# Nanobody mutations against an ImmA/IrrE family metallo-endopeptidase

The starting design was a 118-residue nanobody modelled against an ImmA/IrrE family metallo-endopeptidase from Betaproteobacteria, possibly a single domain of that protein. All structures and binding effects were computed, and none was measured.

Target sequence: MISEQCGEFSEQYFLRGQRVAPVNQSDIEFYARRLCKLLQLNSKKHISVLEAIENLRAHHGIPLDLDPIEDEKWELYGIAEALCEPSTMTIVMPNTLYVRMAENDPEALFVLFHELGHIFLSHKPVLHFKRDTAAVQEEDSEWQADVFATAALQAIFPKGLPKQLNLF

Starting nanobody: EVQLVESGGGLVQPGGSLRLSCTASGMLDFIVKMGWYRQAPGNQRELAATIKYDGSANYADSVKGRFTISRDKNTVYLQMNSLKPEDTAVYYCHLLILNKSSSLDFYWGQGTQVTVSS

Folding the sequences together gives this model.
Amino acid sequence: MISEQCGEFSEQYFLRGQRVAPVNQSDIEFYARRLCKLLQLNSKKHISVLEAIENLRAHHGIPLDLDPIEDEKWELYGIAEALCEPSTMTIVMPNTLYVRMAENDPEALFVLFHELGHIFLSHKPVLHFKRDTAAVQEEDSEWQADVFATAALQAIFPKGLPKQLNLF
Amino acid sequence: EVQLVESGGGLVQPGGSLRLSCTASGMLDFIVKMGWYRQAPGNQRELAATIKYDGSANYADSVKGRFTISRDKNTVYLQMNSLKPEDTAVYYCHLLILNKSSSLDFYWGQGTQVTVSS
């Protein structure tokens, strides 16, 4: 299918996140599966995903930091489920969500791996160079993080996700 | 506007001590953590020490037992004892804030040089 020179009159992809270097879906899935393999997350139900992530610092020299915040303070300041600072590999979340991650709740784990996607796909603040080309899905940091999280959960729950998680 | 003012760097002999300080000013909503990262020439910036809003501290293995981080209100201190040539680096203050616009804002100081040599 050939699309030619009607960008100003065609529907354009609308970024949900920052415009970043493009990564196709199969490469993102490869990175997510590599992280899951590093964490030794193969469908063994008794292994806590959160414990495995906390061990990254101790066993692989990855300085990941998970910072739960009291729920009352989170309500005053945050409306997102979690937030991250990729440059210091830090994820901030309310304590209630952290507890659900410790229980391997699939919805909480999706949020966790979405933020890990920003970190491991190196979503950094970059100088925005104005380009004449319209953005595509593969350049959307939020889409990339969703693909990352979806692939990670598929690796963790290979016999099927409980109730198909909506990616959107 | 948030600003970080660092002080306390300098030249010191091996085995000596320095104390770094960093004061944050401006619109400081909720400080999640403050700390110090360091960067030697040719290396990536790395953690030295952080202190979270609840007072808990985290240290790089290379500085445990020699460095102590503490916080008084909007000022963070790094007491550096038993300094080694390997501690030579630019030390950057780091501030992480959760703001009322539901974003995570982070700030870096301009850096202060610490040089450990005879």
């Amino acid at each position: 299918m050939i699309s030619e020179q009607c960008g100003e009159f065609s529907e354009q992809y609308f970024l949900r996140g920052q415009r970043v270097a493009p990564v196709n879906q199969s490469d993102i899935e490869f990175y997510a599966r590599r992280l899951c393999k590093l964490l030794q997350l193969n469908s063994k139900k008794h292994i806590s995903v959160l414990e495995a992530i906390e061990n990254l610092r101790a066993h692989h020299g990855i300085p990941l930091d998970l910072d739960p915040i009291e729920d009352e303070k989170w309500e005053l300041y945050g409306i997102a489920e979690a937030l991250c600072e990729p440059s210091t590999m830090t994820i901030v979340m309310p304590n209630t969500l952290y507890v659900r991650m410790a229980e391997n709740d699939p919805e909480a784990l999706f949020v966790l791996f979405h933020e890990l996607g920003h970190i491991f796909l190196s979503h950094k603040p970059v100088l925005h160079f104005k380009r004449d080309t319209a953005a595509v899905q593969e350049e959307d940091s939020e889409w990339q993080a969703d693909v990352f999280a979806t692939a990670a959960l598929q690796a963790i729950f290979p016999k099927g996700l409980p109730k198909q998680l909506n990616l959107f | 506007e948030v600003q970080l003012v660092e002080s306390g760097g300098g030249l010191v002999q091996p085995g000596g001590s320095l104390r770094l300080s960093c004061t944050a000013s401006g619109m400081l909503d909720f400080i999640v953590k403050m700390g110090w990262y360091r960067q030697a020439p040719g290396n990536q910036r790395e953690l030295a020490a952080t202190i979270k809003y609840d007072g808990s501290a985290n240290y790089a293995d290379s500085v445990k037992g020699r460095f102590t981080i503490s916080r008084d209100k909007n000022t963070v201190y790094l007491q550096m004892n038993s300094l080694k040539p390997e501690d030579t680096a630019v030390y950057y203050c780091h501030l992480l804030i959760l703001n009322k616009s539901s974003s995570l804002d982070f700030y870096w100081g301009q850096g202060t040089q610490v040089t450990v040599s005879s």

Numbering runs sequentially along each chain rather than following an antibody scheme. In the nanobody's CDR1, Phe30 lay against target Ile69, Lys73 and Tyr77, while Lys33 formed salt bridges with target Asp65 and Asp67. CDR2 paired Lys52 with the same Asp67 and set Tyr53 against target Ile69. In CDR3, Leu98 met target Trp74 and Tyr77, Leu104 covered target Leu83, Cys84 and Val92, and His94, Leu96 and Phe106 gathered around target Glu85.

Each trial mutated the incumbent, the best design so far, and was compared with it.

## 1. Position 102

With p.Ser102Phe in CDR3, predicted binding was greatly reduced. The serine had nestled against target Gly78 and Ile79, hydrogen bonding to the latter's backbone. The mutant could not be placed reliably, perhaps because so close an approach left little room for a ring.

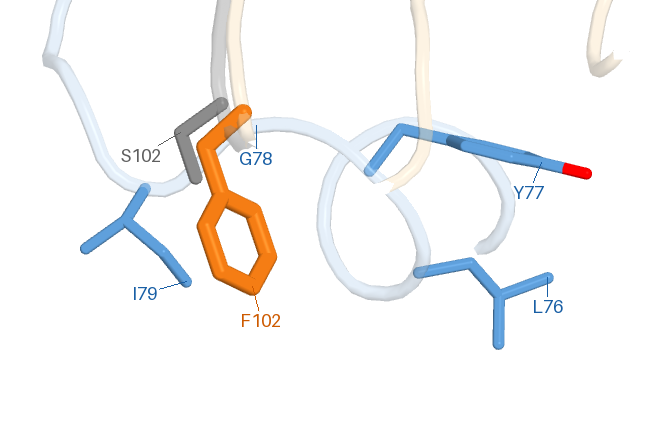
The p.Ser102Phe site with target Leu76, Tyr77, Gly78 and Ile79, with the old side chain in gray, the new in orange and target residues in blue. Here and below, any dashes link polar atoms that lie close in one sampled model; the text follows the consensus of the predictions, so the two can differ.

## 2. Position 96

The CDR3 mutation p.Leu96Ile was inferior by the score. Leucine had rested against target Glu85, whereas isoleucine yielded no trustworthy model of the complex. The two are equally large, so branching nearer the backbone may have disturbed the fit.

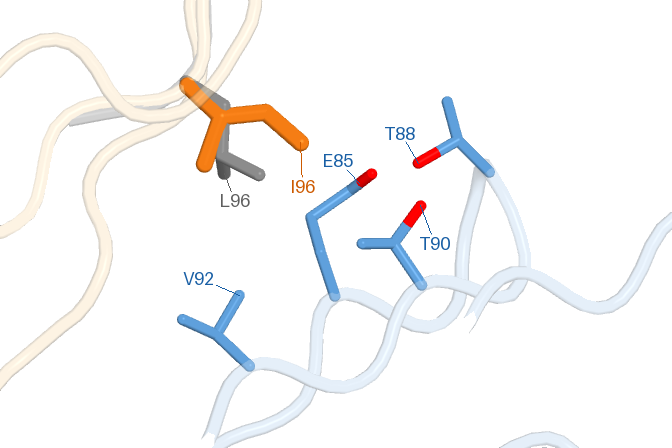
The p.Leu96Ile site with target Glu85, Thr88, Thr90 and Val92.

## 3. Position 33

Predicted affinity decreased sharply with p.Lys33Arg in CDR1. Besides its salt bridges to target Asp65 and Asp67, the lysine had hydrogen bonded to target Thr90. Arginine kept the charge, yet its binding geometry was uncertain, suggesting that this site suited a compact ammonium group better than a broad guanidinium.

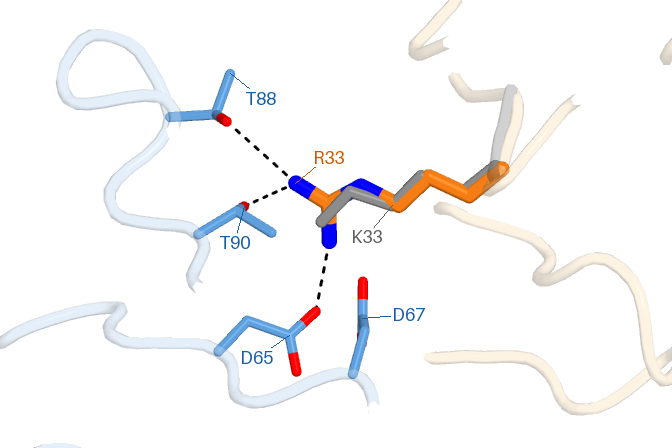
The p.Lys33Arg site with target Asp65, Asp67, Thr88 and Thr90.

## 4. Position 96

Introducing p.Leu96Tyr greatly reduced predicted binding. A bulky phenol replaced the leucine beside target Glu85, and no dependable arrangement emerged. The ring may have been hard to accommodate among the neighbours it had in this design.

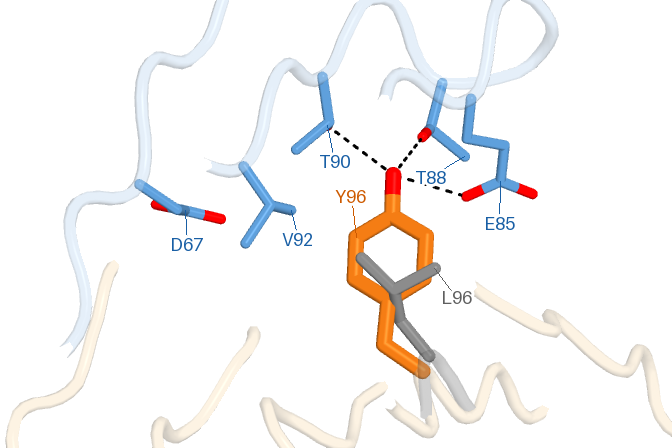
The p.Leu96Tyr site with target Asp67, Glu85, Thr88, Thr90 and Val92.

## 5. Position 104

Predicted binding was essentially unchanged by p.Leu104Val in CDR3, and the incumbent stayed. Leucine had reached target Leu83, Cys84 and Val92, while the shorter valine kept only Leu83. That remaining hydrophobic contact was apparently enough.

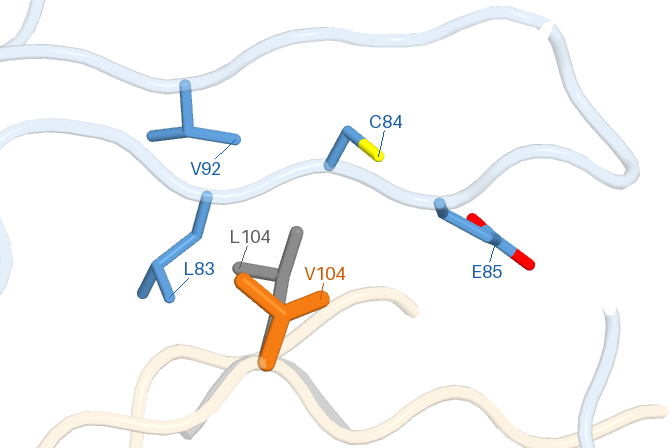
The p.Leu104Val site with target Leu83, Cys84, Glu85 and Val92.

## 6. Positions 30, 53 and 96

The combination p.Phe30Leu/p.Tyr53Lys/p.Leu96Thr was far inferior by the score. It removed the phenyl ring from target Ile69, Lys73 and Tyr77, replaced the tyrosine that hydrogen bonded to the backbone of target Glu70, and shortened the side chain beside target Glu85. The complex could not be modelled convincingly, and no single mutation could be blamed.

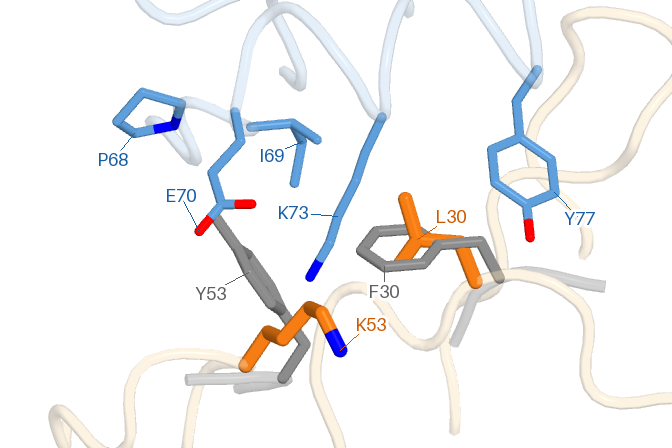
The p.Phe30Leu/p.Tyr53Lys sites with target Pro68, Ile69, Glu70, Lys73 and Tyr77.

## 7. Position 106

With p.Phe106His in CDR3, predicted affinity increased, and the mutant became the incumbent. Phenylalanine had merely leaned against target Glu85, but histidine hydrogen bonded to it. A polar ring was plausibly a better partner for a carboxylate.

The wider interface also shifted. Nanobody Val32 and Lys33 settled against target Asp67, and nanobody Lys52 gained a hydrogen bond to the backbone of target Leu66. Meanwhile, nanobody Lys33 lost its bond to target Thr90, and nanobody Asp29 and Tyr37 eased away from target Tyr77 and Thr88, respectively.

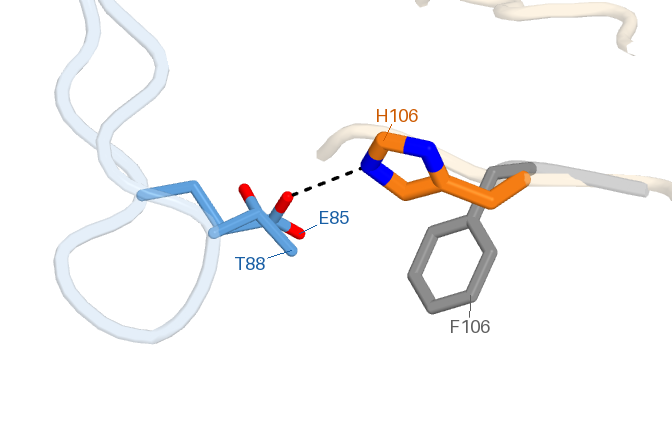
The p.Phe106His site with target Glu85 and Thr88, with the old binder laid onto the new pose.

## 8. Position 54

The CDR2 mutation p.Asp54Thr was superior by the score and was carried forward alongside His106. The aspartate had no stable target contact, and threonine only grazed target Pro68 and Asn95. Nanobody Lys52, however, gained a salt bridge to target Asp65. The benefit may therefore have been indirect, through the positioning of the loop.

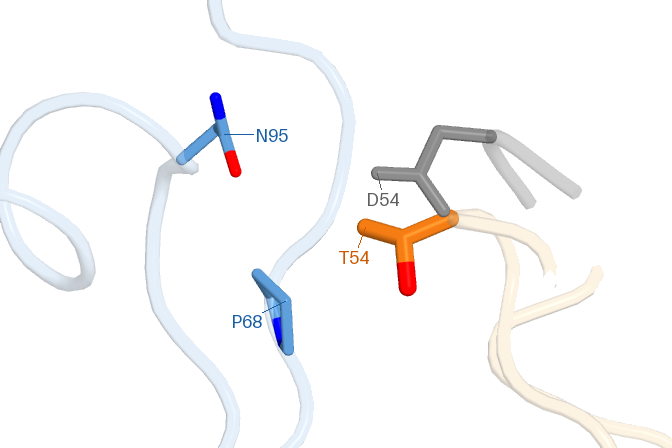
The p.Asp54Thr site with target Pro68 and Asn95.

## 9. Position 54

Predicted affinity decreased steeply with p.Thr54Ala, and the nanobody's placement became uncertain. Threonine's faint contacts with target Pro68 and Asn95 did not explain so large an effect. Both threonine and aspartate carry side-chain oxygen that can support a turn, so alanine may have left CDR2 less organized.

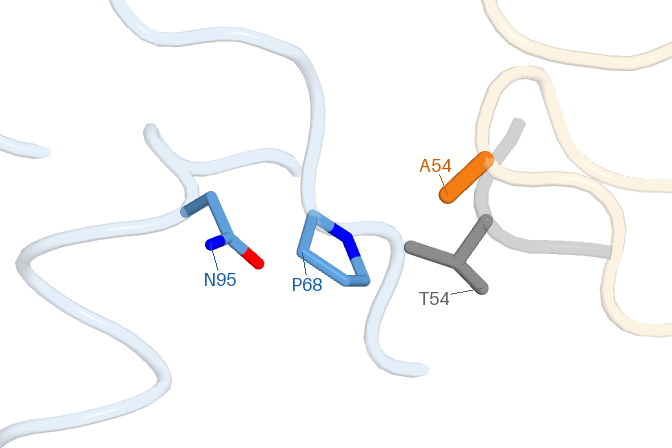
The p.Thr54Ala site with target Pro68 and Asn95.

## 10. Position 96

On the incumbent carrying Thr54 and His106, p.Leu96Tyr left predicted binding about the same and was not kept. Leucine now only brushed target Asp67 and Thr90. Tyrosine hydrogen bonded to target Glu85 and also lay against target Thr90 and Val92, but nanobody Leu104 lost contact with target Leu83, possibly cancelling the gain. The contrast with trial 4 showed how much a mutation's effect could depend on the surrounding design.

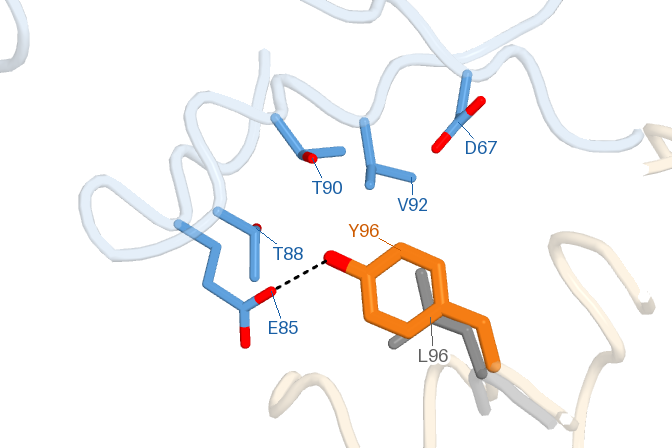
The p.Leu96Tyr site with target Asp67, Glu85, Thr88, Thr90 and Val92.

## 11. Position 98

The CDR3 mutation p.Leu98Met was comparable by the score, so leucine remained. Leucine had contacted target Trp74 and Tyr77, with its backbone hydrogen bonded to Tyr77. Methionine kept Trp74 but exchanged Tyr77 for target Ile69 and Leu83, apparently an even trade within a hydrophobic patch.

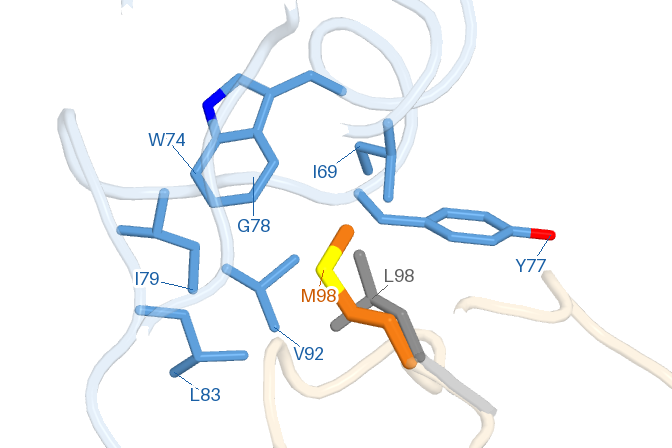
The p.Leu98Met site with target Ile69, Trp74, Tyr77, Gly78, Ile79, Leu83 and Val92.

## 12. Position 104

Predicted binding was strongly reduced by p.Leu104Met. Leucine had fitted against target Leu83, Glu85 and Val92, while the methionine variant had no credible placement. Given the earlier tolerance of valine, this site seemed to prefer a compact, branched side chain to a long, flexible one.

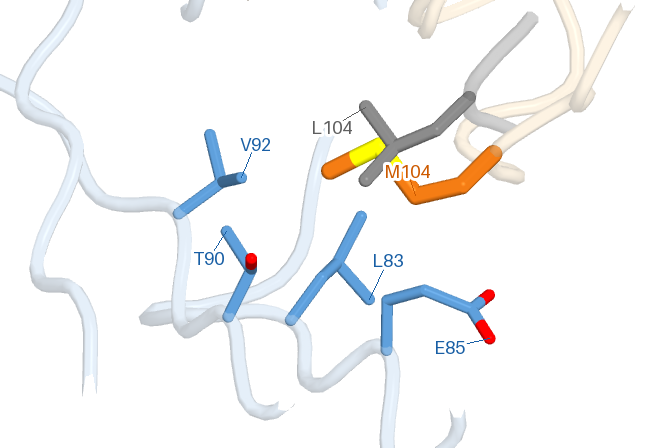
The p.Leu104Met site with target Leu83, Glu85, Thr90 and Val92.

## 13. Position 29

After p.Asp29Glu in CDR1, predicted affinity held roughly steady, and the incumbent was retained. Both acids only skimmed target Tyr77, so the extra methylene evidently found nothing useful to reach.

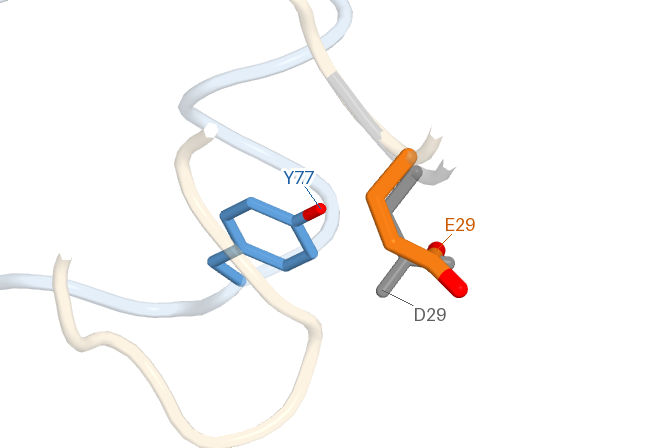
The p.Asp29Glu site with target Tyr77.

## 14. Position 52

The CDR2 mutation p.Lys52Ser proved far inferior by the score. Lysine had bridged target Asp65 and Asp67 and hydrogen bonded to the backbone of target Leu66. Short, neutral serine could hardly replace that network, which probably explained why no reliable complex was obtained.

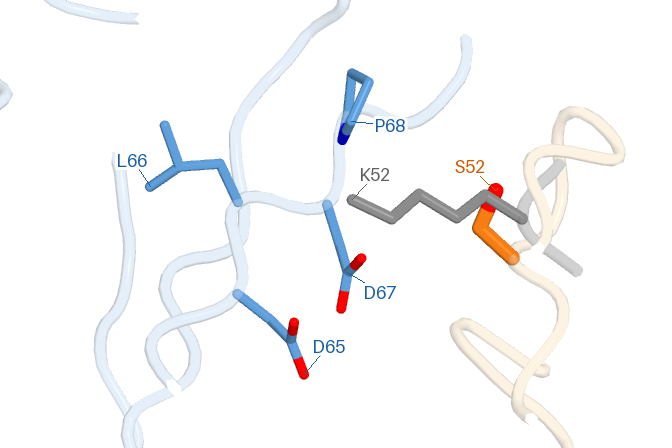
The p.Lys52Ser site with target Asp65, Leu66, Asp67 and Pro68.

## 15. Positions 53, 98 and 103

Together, p.Tyr53Glu/p.Leu98Phe/p.Ser103Trp reduced predicted binding. Where tyrosine had covered target Pro68, Ile69 and Glu70, glutamate lost Pro68. It gained a salt bridge to target Lys73 and a hydrogen bond to the backbone of target Glu70, but sat near Glu70's own negative charge.

Nanobody Phe98 reached target Leu83 while giving up Trp74 and the backbone bond to Tyr77. Nanobody Trp103 met target Ile79 and Leu83, while neighbouring Ser102 lost its hold on target Tyr77 and Ile79. Charge repulsion or a rearranged CDR3 could have been responsible, but the effects were not separable.

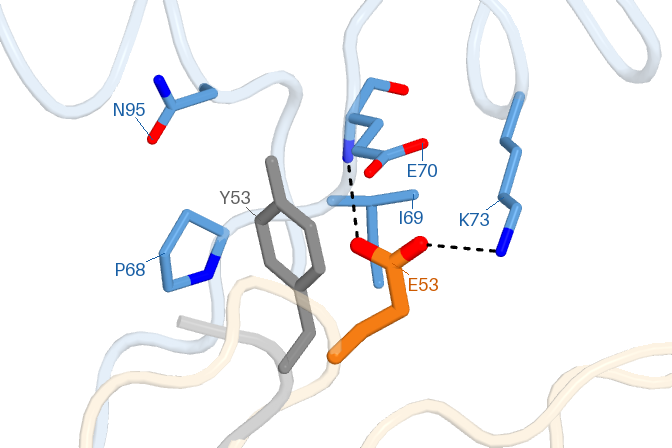
The p.Tyr53Glu site with target Pro68, Ile69, Glu70, Lys73 and Asn95.

## 16. Positions 30, 58 and 102

Predicted binding was improved by p.Phe30Asp/p.Asn58Phe/p.Ser102Gly, and all three mutations entered the incumbent. Nanobody Asp30 kept phenylalanine's contacts with target Lys73 and Tyr77, adding a salt bridge to the former and a hydrogen bond to the latter. Nanobody Phe58 lay against target Arg57, which asparagine had scarcely reached.

There were possible costs too. Nanobody Gly102 gave up serine's bond to the backbone of target Tyr77, and nanobody Lys52 came near the like charge of target Arg57. This trial alone could not apportion the credit.

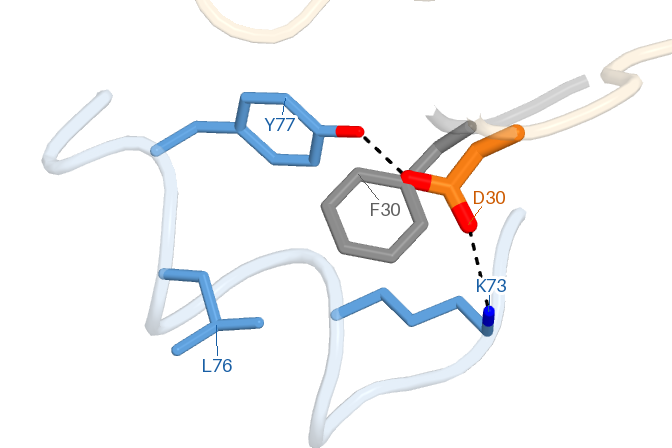
The p.Phe30Asp site with target Lys73, Leu76 and Tyr77.

## 17. Position 30

The reversion p.Asp30Phe greatly decreased predicted affinity. The ring touched target Ile69 and Glu70 as well as Lys73 and Tyr77, but aspartate's salt bridge and hydrogen bond disappeared, as did the backbone bond from nanobody Leu98 to target Tyr77. This isolated Asp30 as important in this design and suggested that matched polar interactions outweighed broader packing here.

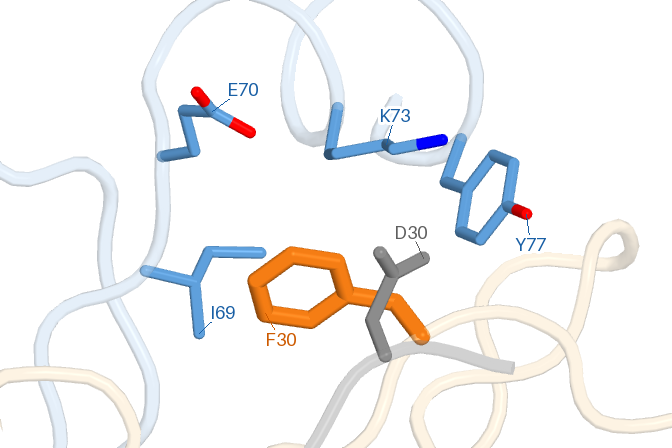
The p.Asp30Phe site with target Ile69, Glu70, Lys73 and Tyr77.

## 18. Position 53

With p.Tyr53His, the design was inferior by the score. Tyrosine had spanned target Pro68, Ile69 and Glu70, whereas histidine kept only Ile69, and nanobody Val32 lost its own contact with that residue. The smaller ring probably covered this surface less well.

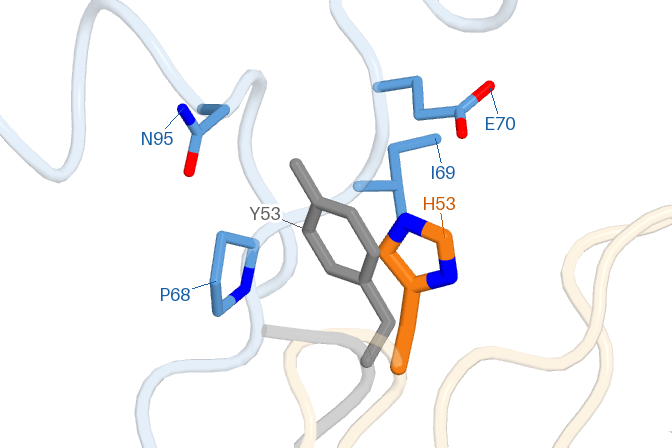
The p.Tyr53His site with target Pro68, Ile69, Glu70 and Asn95.

## The resulting design

The best design came from trial 16 and carried p.Phe30Asp/p.Asp54Thr/p.Asn58Phe/p.Ser102Gly/p.Phe106His. It was far superior to the start by the score, although its interface was predicted with only moderate confidence.

Final nanobody: EVQLVESGGGLVQPGGSLRLSCTASGMLDDIVKMGWYRQAPGNQRELAATIKYTGSAFYADSVKGRFTISRDKNTVYLQMNSLKPEDTAVYYCHLLILNKSGSLDHYWGQGTQVTVSS

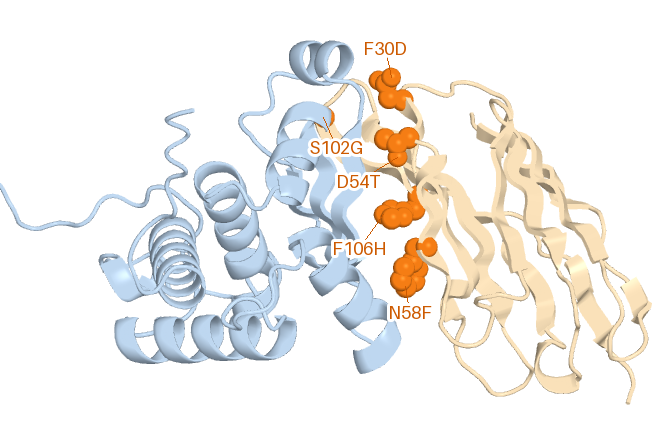
The whole final complex, with the target in pale blue, the nanobody in pale orange and side chains that differ from the start as orange spheres.

## What this target wants from a binder

The predictions favored polar partners matched to the target's charges. Nanobody Lys33 and Lys52 served the acidic strand bearing target Asp65 and Asp67, nanobody Asp30 engaged target Lys73 and Tyr77, and nanobody His106 hydrogen bonded to target Glu85.

Around these anchors, they favored nanobody Tyr53 across target Pro68 to Glu70, leucine or methionine at nanobody position 98 against target Trp74, and leucine or valine at position 104 against target Leu83. Threonine was preferred at nanobody position 54 despite little direct contact. Nanobody Phe58 and Gly102 belonged to the best design, but their individual value remained untested.

On the nanobody, the predictions argued against phenylalanine at 30 or 102, arginine at 33, serine at 52, histidine at 53, alanine at 54 and methionine at 104. No replacement improved on Leu96. Even conservative swaps could be costly, and additional contacts did not by themselves improve predicted binding.